The target, LYR motif-containing protein 4: MAASSRAQVLDLYRAMMRESKHFSAYNYRMYAVRRIRDAFRENKNVKDPVEIQALVNKAKRDLEIIRRQVHIGQLYSTDKLIIENQEKPRT

The starting design, a 67-residue minibinder: SMSVMEKLDAADAQQAKIQAMNDELNRLIAAGDDEKAEKIRERIHKAEERLDQMDADILEHMAAEQQ

In silico complex, binder last:
Amino acid sequence: MAASSRAQVLDLYRAMMRESKHFSAYNYRMYAVRRIRDAFRENKNVKDPVEIQALVNKAKRDLEIIRRQVHIGQLYSTDKLIIENQEKPRT
Amino acid sequence: SMSVMEKLDAADAQQAKIQAMNDELNRLIAAGDDEKAEKIRERIHKAEERLDQMDADILEHMAAEQQ
Repeated sequence: MAASSRAQVLDLYRAMMRESKHFSAYNYRMYAVRRIRDAFRENKNVKDPVEIQALVNKAKRDLEIIRRQVHIGQLYSTDKLIIENQEKPRT
Repeated sequence: SMSVMEKLDAADAQQAKIQAMNDELNRLIAAGDDEKAEKIRERIHKAEERLDQMDADILEHMAAEQQ
């Protein structure tokens, strides 16, 4: 159970990395990838099954947020994306 | 054996270098130096490809080390 949940966390982080590559806006892409690396760093040694389940639940929510934000950015160039892309080059 | 933590630190450093190159790109565009701006865009692209490889490597080693 705990080992399966740890594997699930890692699979979710992989999915988040793959989804983040679909951000067309450089700032969103780098921010998302940086947060995932921070999550790896912060949670590398978590072994308590309760904490691991909390990480699974958080990773599921974060993956859904990333997917939603990527989708919105592709369709409408959200106000946040538009503001961040105004006079600055796509870096 | 380079640890996952060392790999994470290296990826963060690579990202910081990319940010610095993007700052330089902004300065070159503002100065109207299109030739240098194009060259640094190419450098940024290659650096981002390397960062993608570094992140992929971290994911591979994380799965192997966290069993």

The site on the target was helical and rich in positive charge. Target Arg34, Arg37 and Arg41 faced the binder's first helix, as did Tyr26, Met30 and Phe40. The binder's second helix lay against target Leu10, Arg14, Met17 and Lys21, and also reached Arg37 and Phe40.

All structures and changes in binding described here were computed, and none was measured in the lab. Each mutant was compared with the parent sequence, meaning the best design up to that point.

## Mutant 1: A11G

Binder Ala11, in the first helix, rested against target Arg37 and was changed to glycine. What followed for predicted binding was impairment, and the edit was dropped. The mutant could not be placed reliably on the target. Glycine removes a methyl group and makes helices more flexible, and either effect may have contributed.

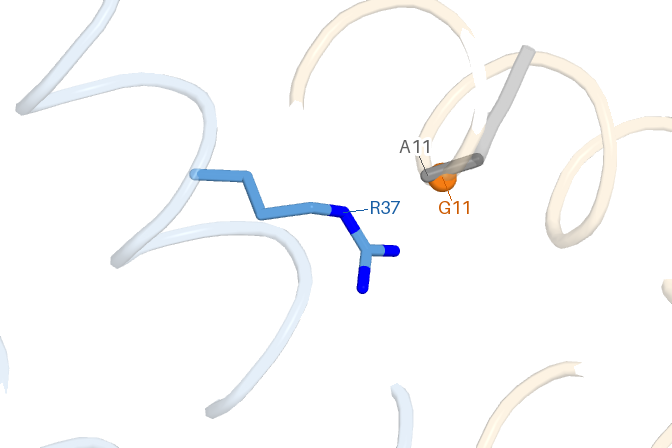
A11G beside target Arg37, with the old side chain in gray, the new one in orange and target residues in blue. These views use one predicted model apiece and draw its polar contacts as dashes; the text follows the consensus of the predictions, so the two can differ.

## Mutant 2: D55Q

Binder Asp55, in the second helix, touched target Met17 and formed a salt bridge with Arg37. Predicted binding after D55Q was greatly reduced, so the parent sequence stayed. No dependable bound structure emerged. Glutamine is longer and neutral, which makes the loss of charge pairing a likely cause.

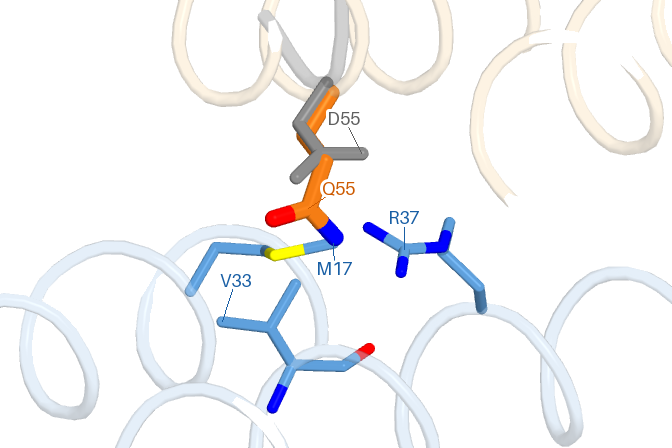
D55Q laid onto the parent's pose, with target Met17, Val33 and Arg37.

## Mutant 3: D12Q and Q15R

Binder Asp12 paired with target Arg34, Arg37 and Arg41, while binder Gln15 hydrogen-bonded to target Arg37 and the Met30 backbone. The computed consequence of D12Q with Q15R was much weaker binding, and both were discarded. The binder's placement became uncertain. Removing an acid and adding a base beside these arginines probably created repulsion, though the two effects could not be separated.

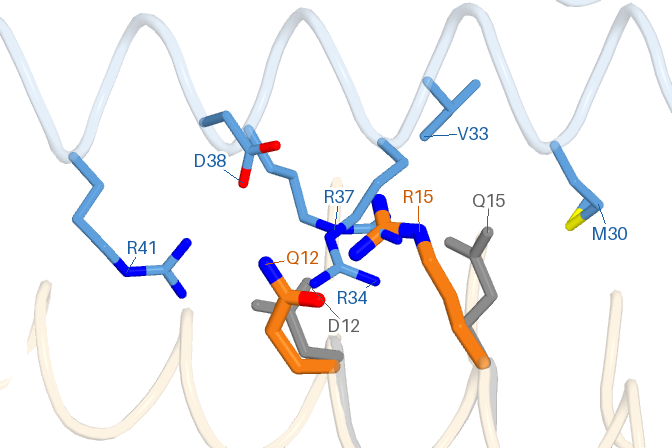
D12Q and Q15R laid onto the parent's pose, near target Met30, Arg34, Arg37 and Arg41.

## Mutant 4: D12E

The binder was changed by D12E, which lengthened the acid facing those three target arginines. There was no net effect on modelled binding, and aspartate stayed. The glutamate bridged only to target Arg34, but no longer sat close to target Asp38. Relief of that repulsion may have offset the lost salt bridges.

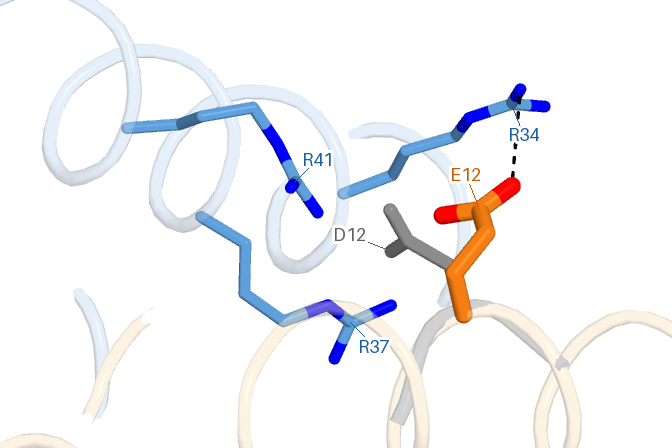
D12E with target Arg34, Arg37 and Arg41.

## Mutant 5: D55K

D55K reversed the charge of binder Asp55, the partner of target Arg37 and neighbor of Met17. Expected binding after this edit fell sharply, and it was not kept. No trustworthy pose was found. Taken with the glutamine mutant, this suggested that the position needed a negative charge opposite the arginine.

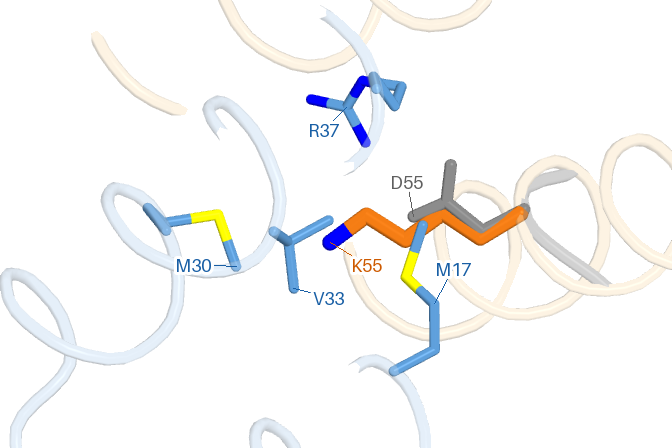
D55K laid onto the parent's pose, with target Met17, Met30, Val33 and Arg37.

## Mutant 6: A16D and I58V

Neither binder Ala16, in the first helix, nor Ile58, in the second, touched the target consistently. The predicted consequence of A16D with I58V was strengthened binding, and both entered the parent sequence. Binder Asp16 formed a salt bridge with target Arg34, while binder Val58 made no lasting contact. The new charge pair offered a plausible explanation, but neither edit was tested alone.

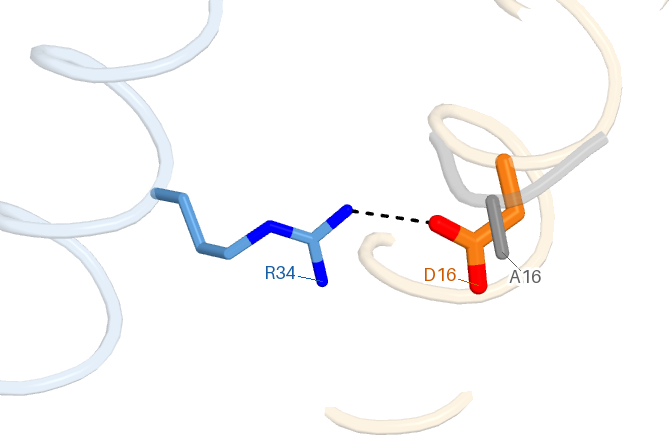
A16D with target Arg34.

## Mutant 7: L8Q

Binder Leu8, in the first helix, lay against target Arg37 and Phe40 and had a backbone hydrogen bond to Arg41. Changing it to glutamine impaired predicted binding, so leucine stayed. Glutamine kept both packing partners but lost the hydrogen bond. Holding a polar amide against the aromatic ring may have been costly.

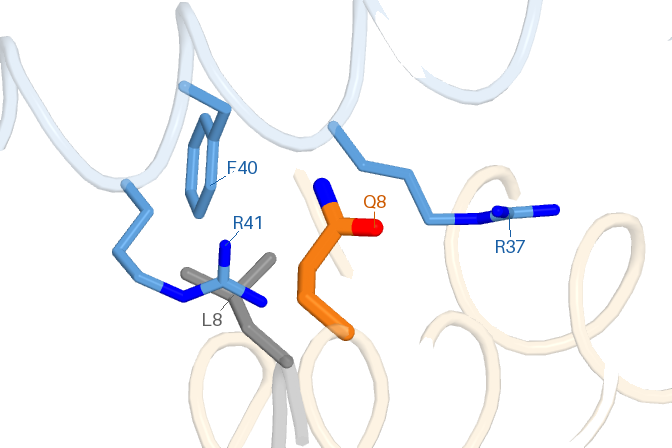
L8Q with target Arg37, Phe40 and Arg41.

## Mutant 8: M62Q

Binder Met62, late in the second helix, contacted target Phe40. Modelled binding after M62Q was about unchanged, and the edit was left behind. Glutamine touched target Leu10 and Phe40, and binder Glu48 gained a salt bridge with target Arg29. A polar side chain of similar reach apparently sufficed here.

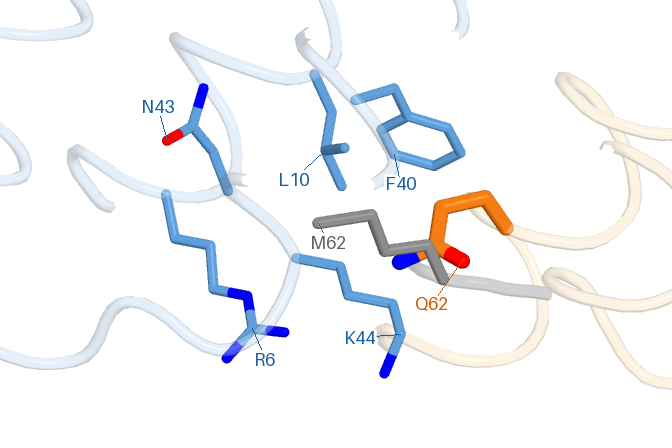
M62Q among target residues including Leu10, Phe40 and Asn43.

## Mutant 9: L8D

L8D put a short acid where binder Leu8 had met target Arg37, Phe40 and Arg41. The computed consequence was preserved binding, and the parent sequence stood. Aspartate made no persistent contact, and the interface shifted elsewhere: binder Glu48, Asp52 and Leu59 gained contacts, while Met5 and Asn22 lost some. These shifts may have compensated, but they did not clearly explain why aspartate fared better than glutamine.

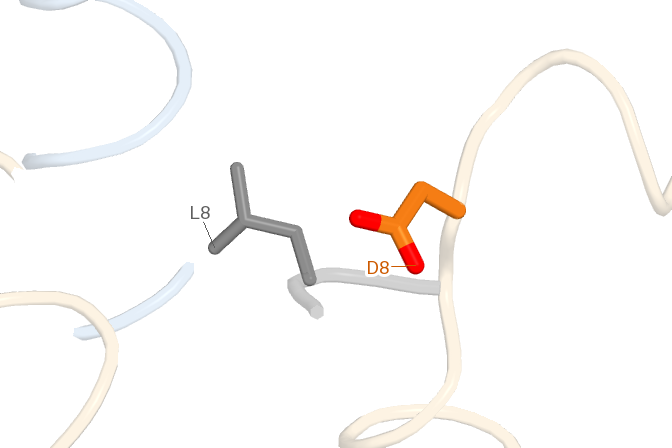
L8D, with the parent binder laid onto the new pose and no target residue near enough to draw.

## Mutant 10: V58L and M62Q

The binder was changed by V58L, at a position without a stable contact, and M62Q, beside target Phe40. Predicted binding suffered, and neither was retained. Binder Leu58 now touched target Met17, and binder Gln62 touched target Arg14. Since M62Q alone had been tolerated, the larger leucine or the combination probably disturbed the fit of the second helix.

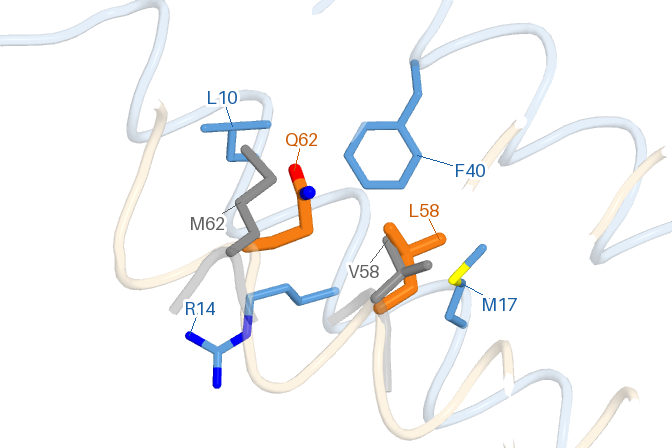
V58L and M62Q with target Leu10, Arg14, Met17 and Phe40, the parent binder laid onto the new pose.

## Mutant 11: D9I

Binder Asp9, in the first helix, formed a salt bridge with target Arg41. Expected binding after D9I was reduced, and aspartate remained. Isoleucine only grazed that arginine. A new contact between binder Ile18 and target Met30 seemingly could not repay the lost charge pair.

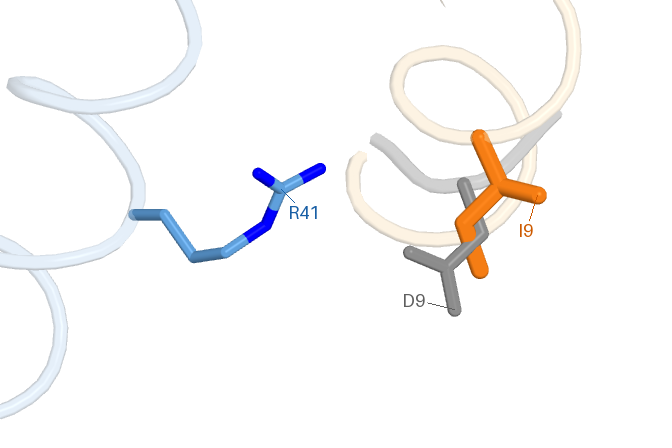
D9I with target Arg41.

## Mutant 12: L8F and D12S

Binder Leu8 sat against target Arg37 and Phe40, and binder Asp12 bridged to target Arg37 and Arg41. The modelled consequence of L8F with D12S was weakened binding, so both were set aside. Phenylalanine kept the packing but lost the backbone hydrogen bond to target Arg41, and serine merely brushed target Arg34 and Arg37. The missing charge, the bulkier ring or both could have been responsible.

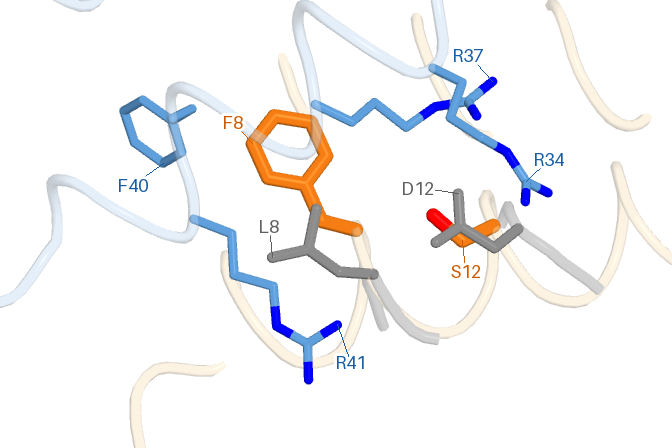
L8F and D12S with target Arg34, Arg37, Phe40 and Arg41.

## Mutant 13: Q66E

Binder Gln66, at the end of the second helix, scarcely reached target Arg6 and was changed to glutamate. No net effect on predicted binding followed, and the edit was not adopted. Glutamate did lie against that arginine and form a salt bridge, amid small shifts elsewhere. A charge pair at a helix end may be too exposed and mobile to add much.

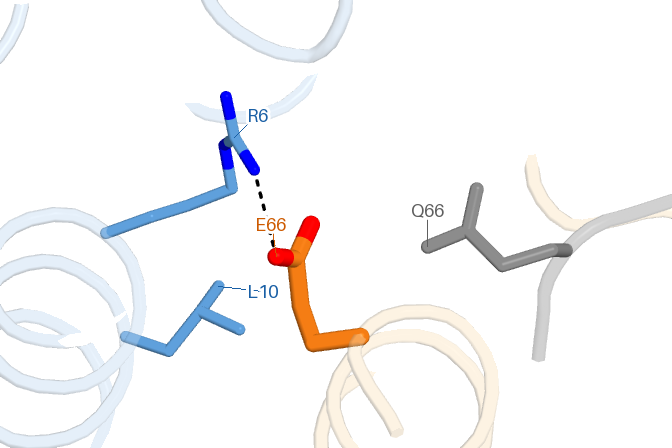
Q66E with target Arg6 and Leu10, the parent binder laid onto the new pose.

## Mutant 14: E48F and A63V

In the second helix, binder Glu48 lightly touched target Tyr26 and Met30, while binder Ala63 had no regular partner. Computed binding after E48F with A63V was essentially unchanged, and the parent sequence stayed. Phenylalanine settled against target Tyr26, Arg29 and Met30, and valine just reached target Arg14. The contacts did not explain why the extra packing brought no gain.

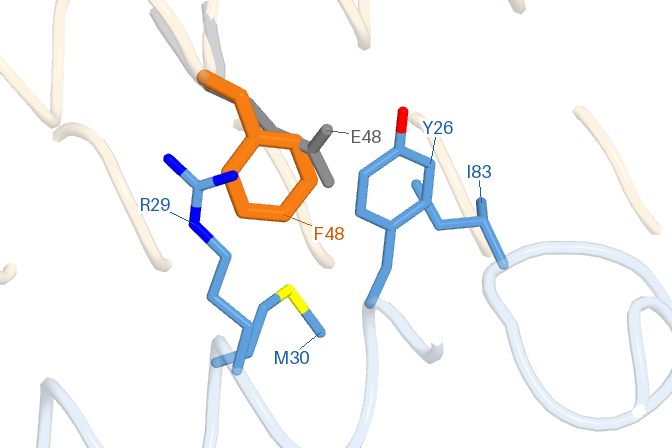
E48F with target Tyr26, Arg29, Met30 and Ile83, the parent binder laid onto the new pose.

## Mutant 15: Q19D

Binder Gln19, in the first helix, made only glancing contact with target Tyr26. The predicted consequence of Q19D was stronger binding, and the edit joined the parent sequence. Aspartate hydrogen-bonded to target Tyr26 and formed a salt bridge with Arg34, although binder Asn22 lost its own hydrogen bond to the tyrosine. The short acid probably helped by serving two partners at once.

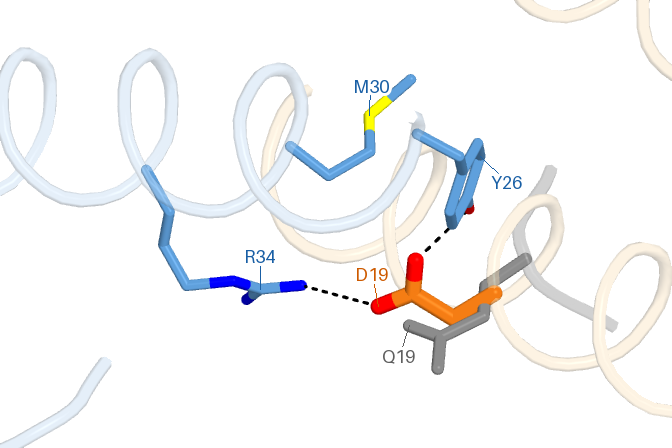
Q19D with target Tyr26, Met30 and Arg34.

## Mutant 16: L8I

Binder Leu8, now against target Arg37, Phe40 and Arg41, was changed to isoleucine. What followed for modelled binding was enhancement, and the edit was kept. Isoleucine held the same neighbors without the backbone hydrogen bond, and binder Val4 gained contact with target Lys44. Different branching may have seated this end of the helix better.

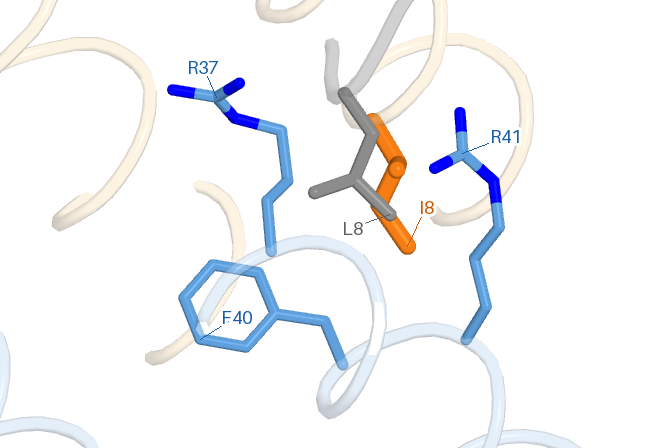
L8I with target Arg37, Phe40 and Arg41.

## The resulting design

The best design carried L8I, A16D, Q19D and I58V, and its predicted binding was far better than that of the start.

Its sequence: SMSVMEKIDAADAQQDKIDAMNDELNRLIAAGDDEKAEKIRERIHKAEERLDQMDADVLEHMAAEQQ

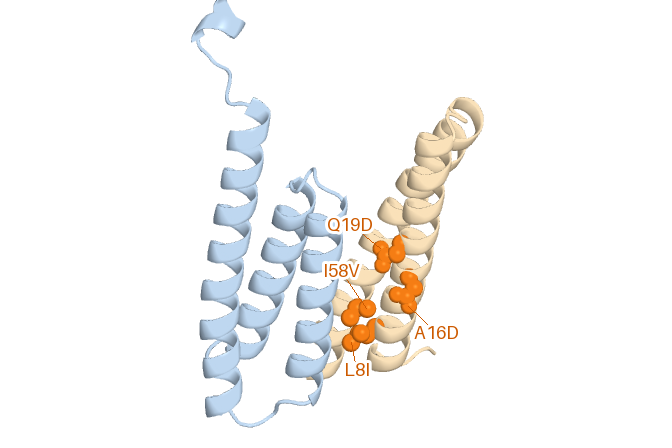
The final complex, with the target in pale blue, the binder in pale orange and side chains that differ from the start as orange spheres.

The predictions favored acidic side chains facing the target's central arginines. Binder Asp9 paired with target Arg41, binder Asp55 with target Arg37, and binder Asp16 and Asp19 with target Arg34. Binder Asp12 reached all three, and glutamate was tolerated in its place.

Around these charges, the predictions favored isoleucine at binder position 8, against target Phe40, and alanine over glycine at position 11. Binder Val58, Leu59 and Met62 completed the packing around that phenylalanine, although position 62 also accepted glutamine.

The changes to avoid, by these predictions, were above all neutralizing or reversing binder Asp55, and combining D12Q with Q15R. Isoleucine at binder position 9, glutamine at position 8, L8F with D12S, and V58L with M62Q were also disfavored. Added contacts from binder positions 48 and 66 brought no expected gain.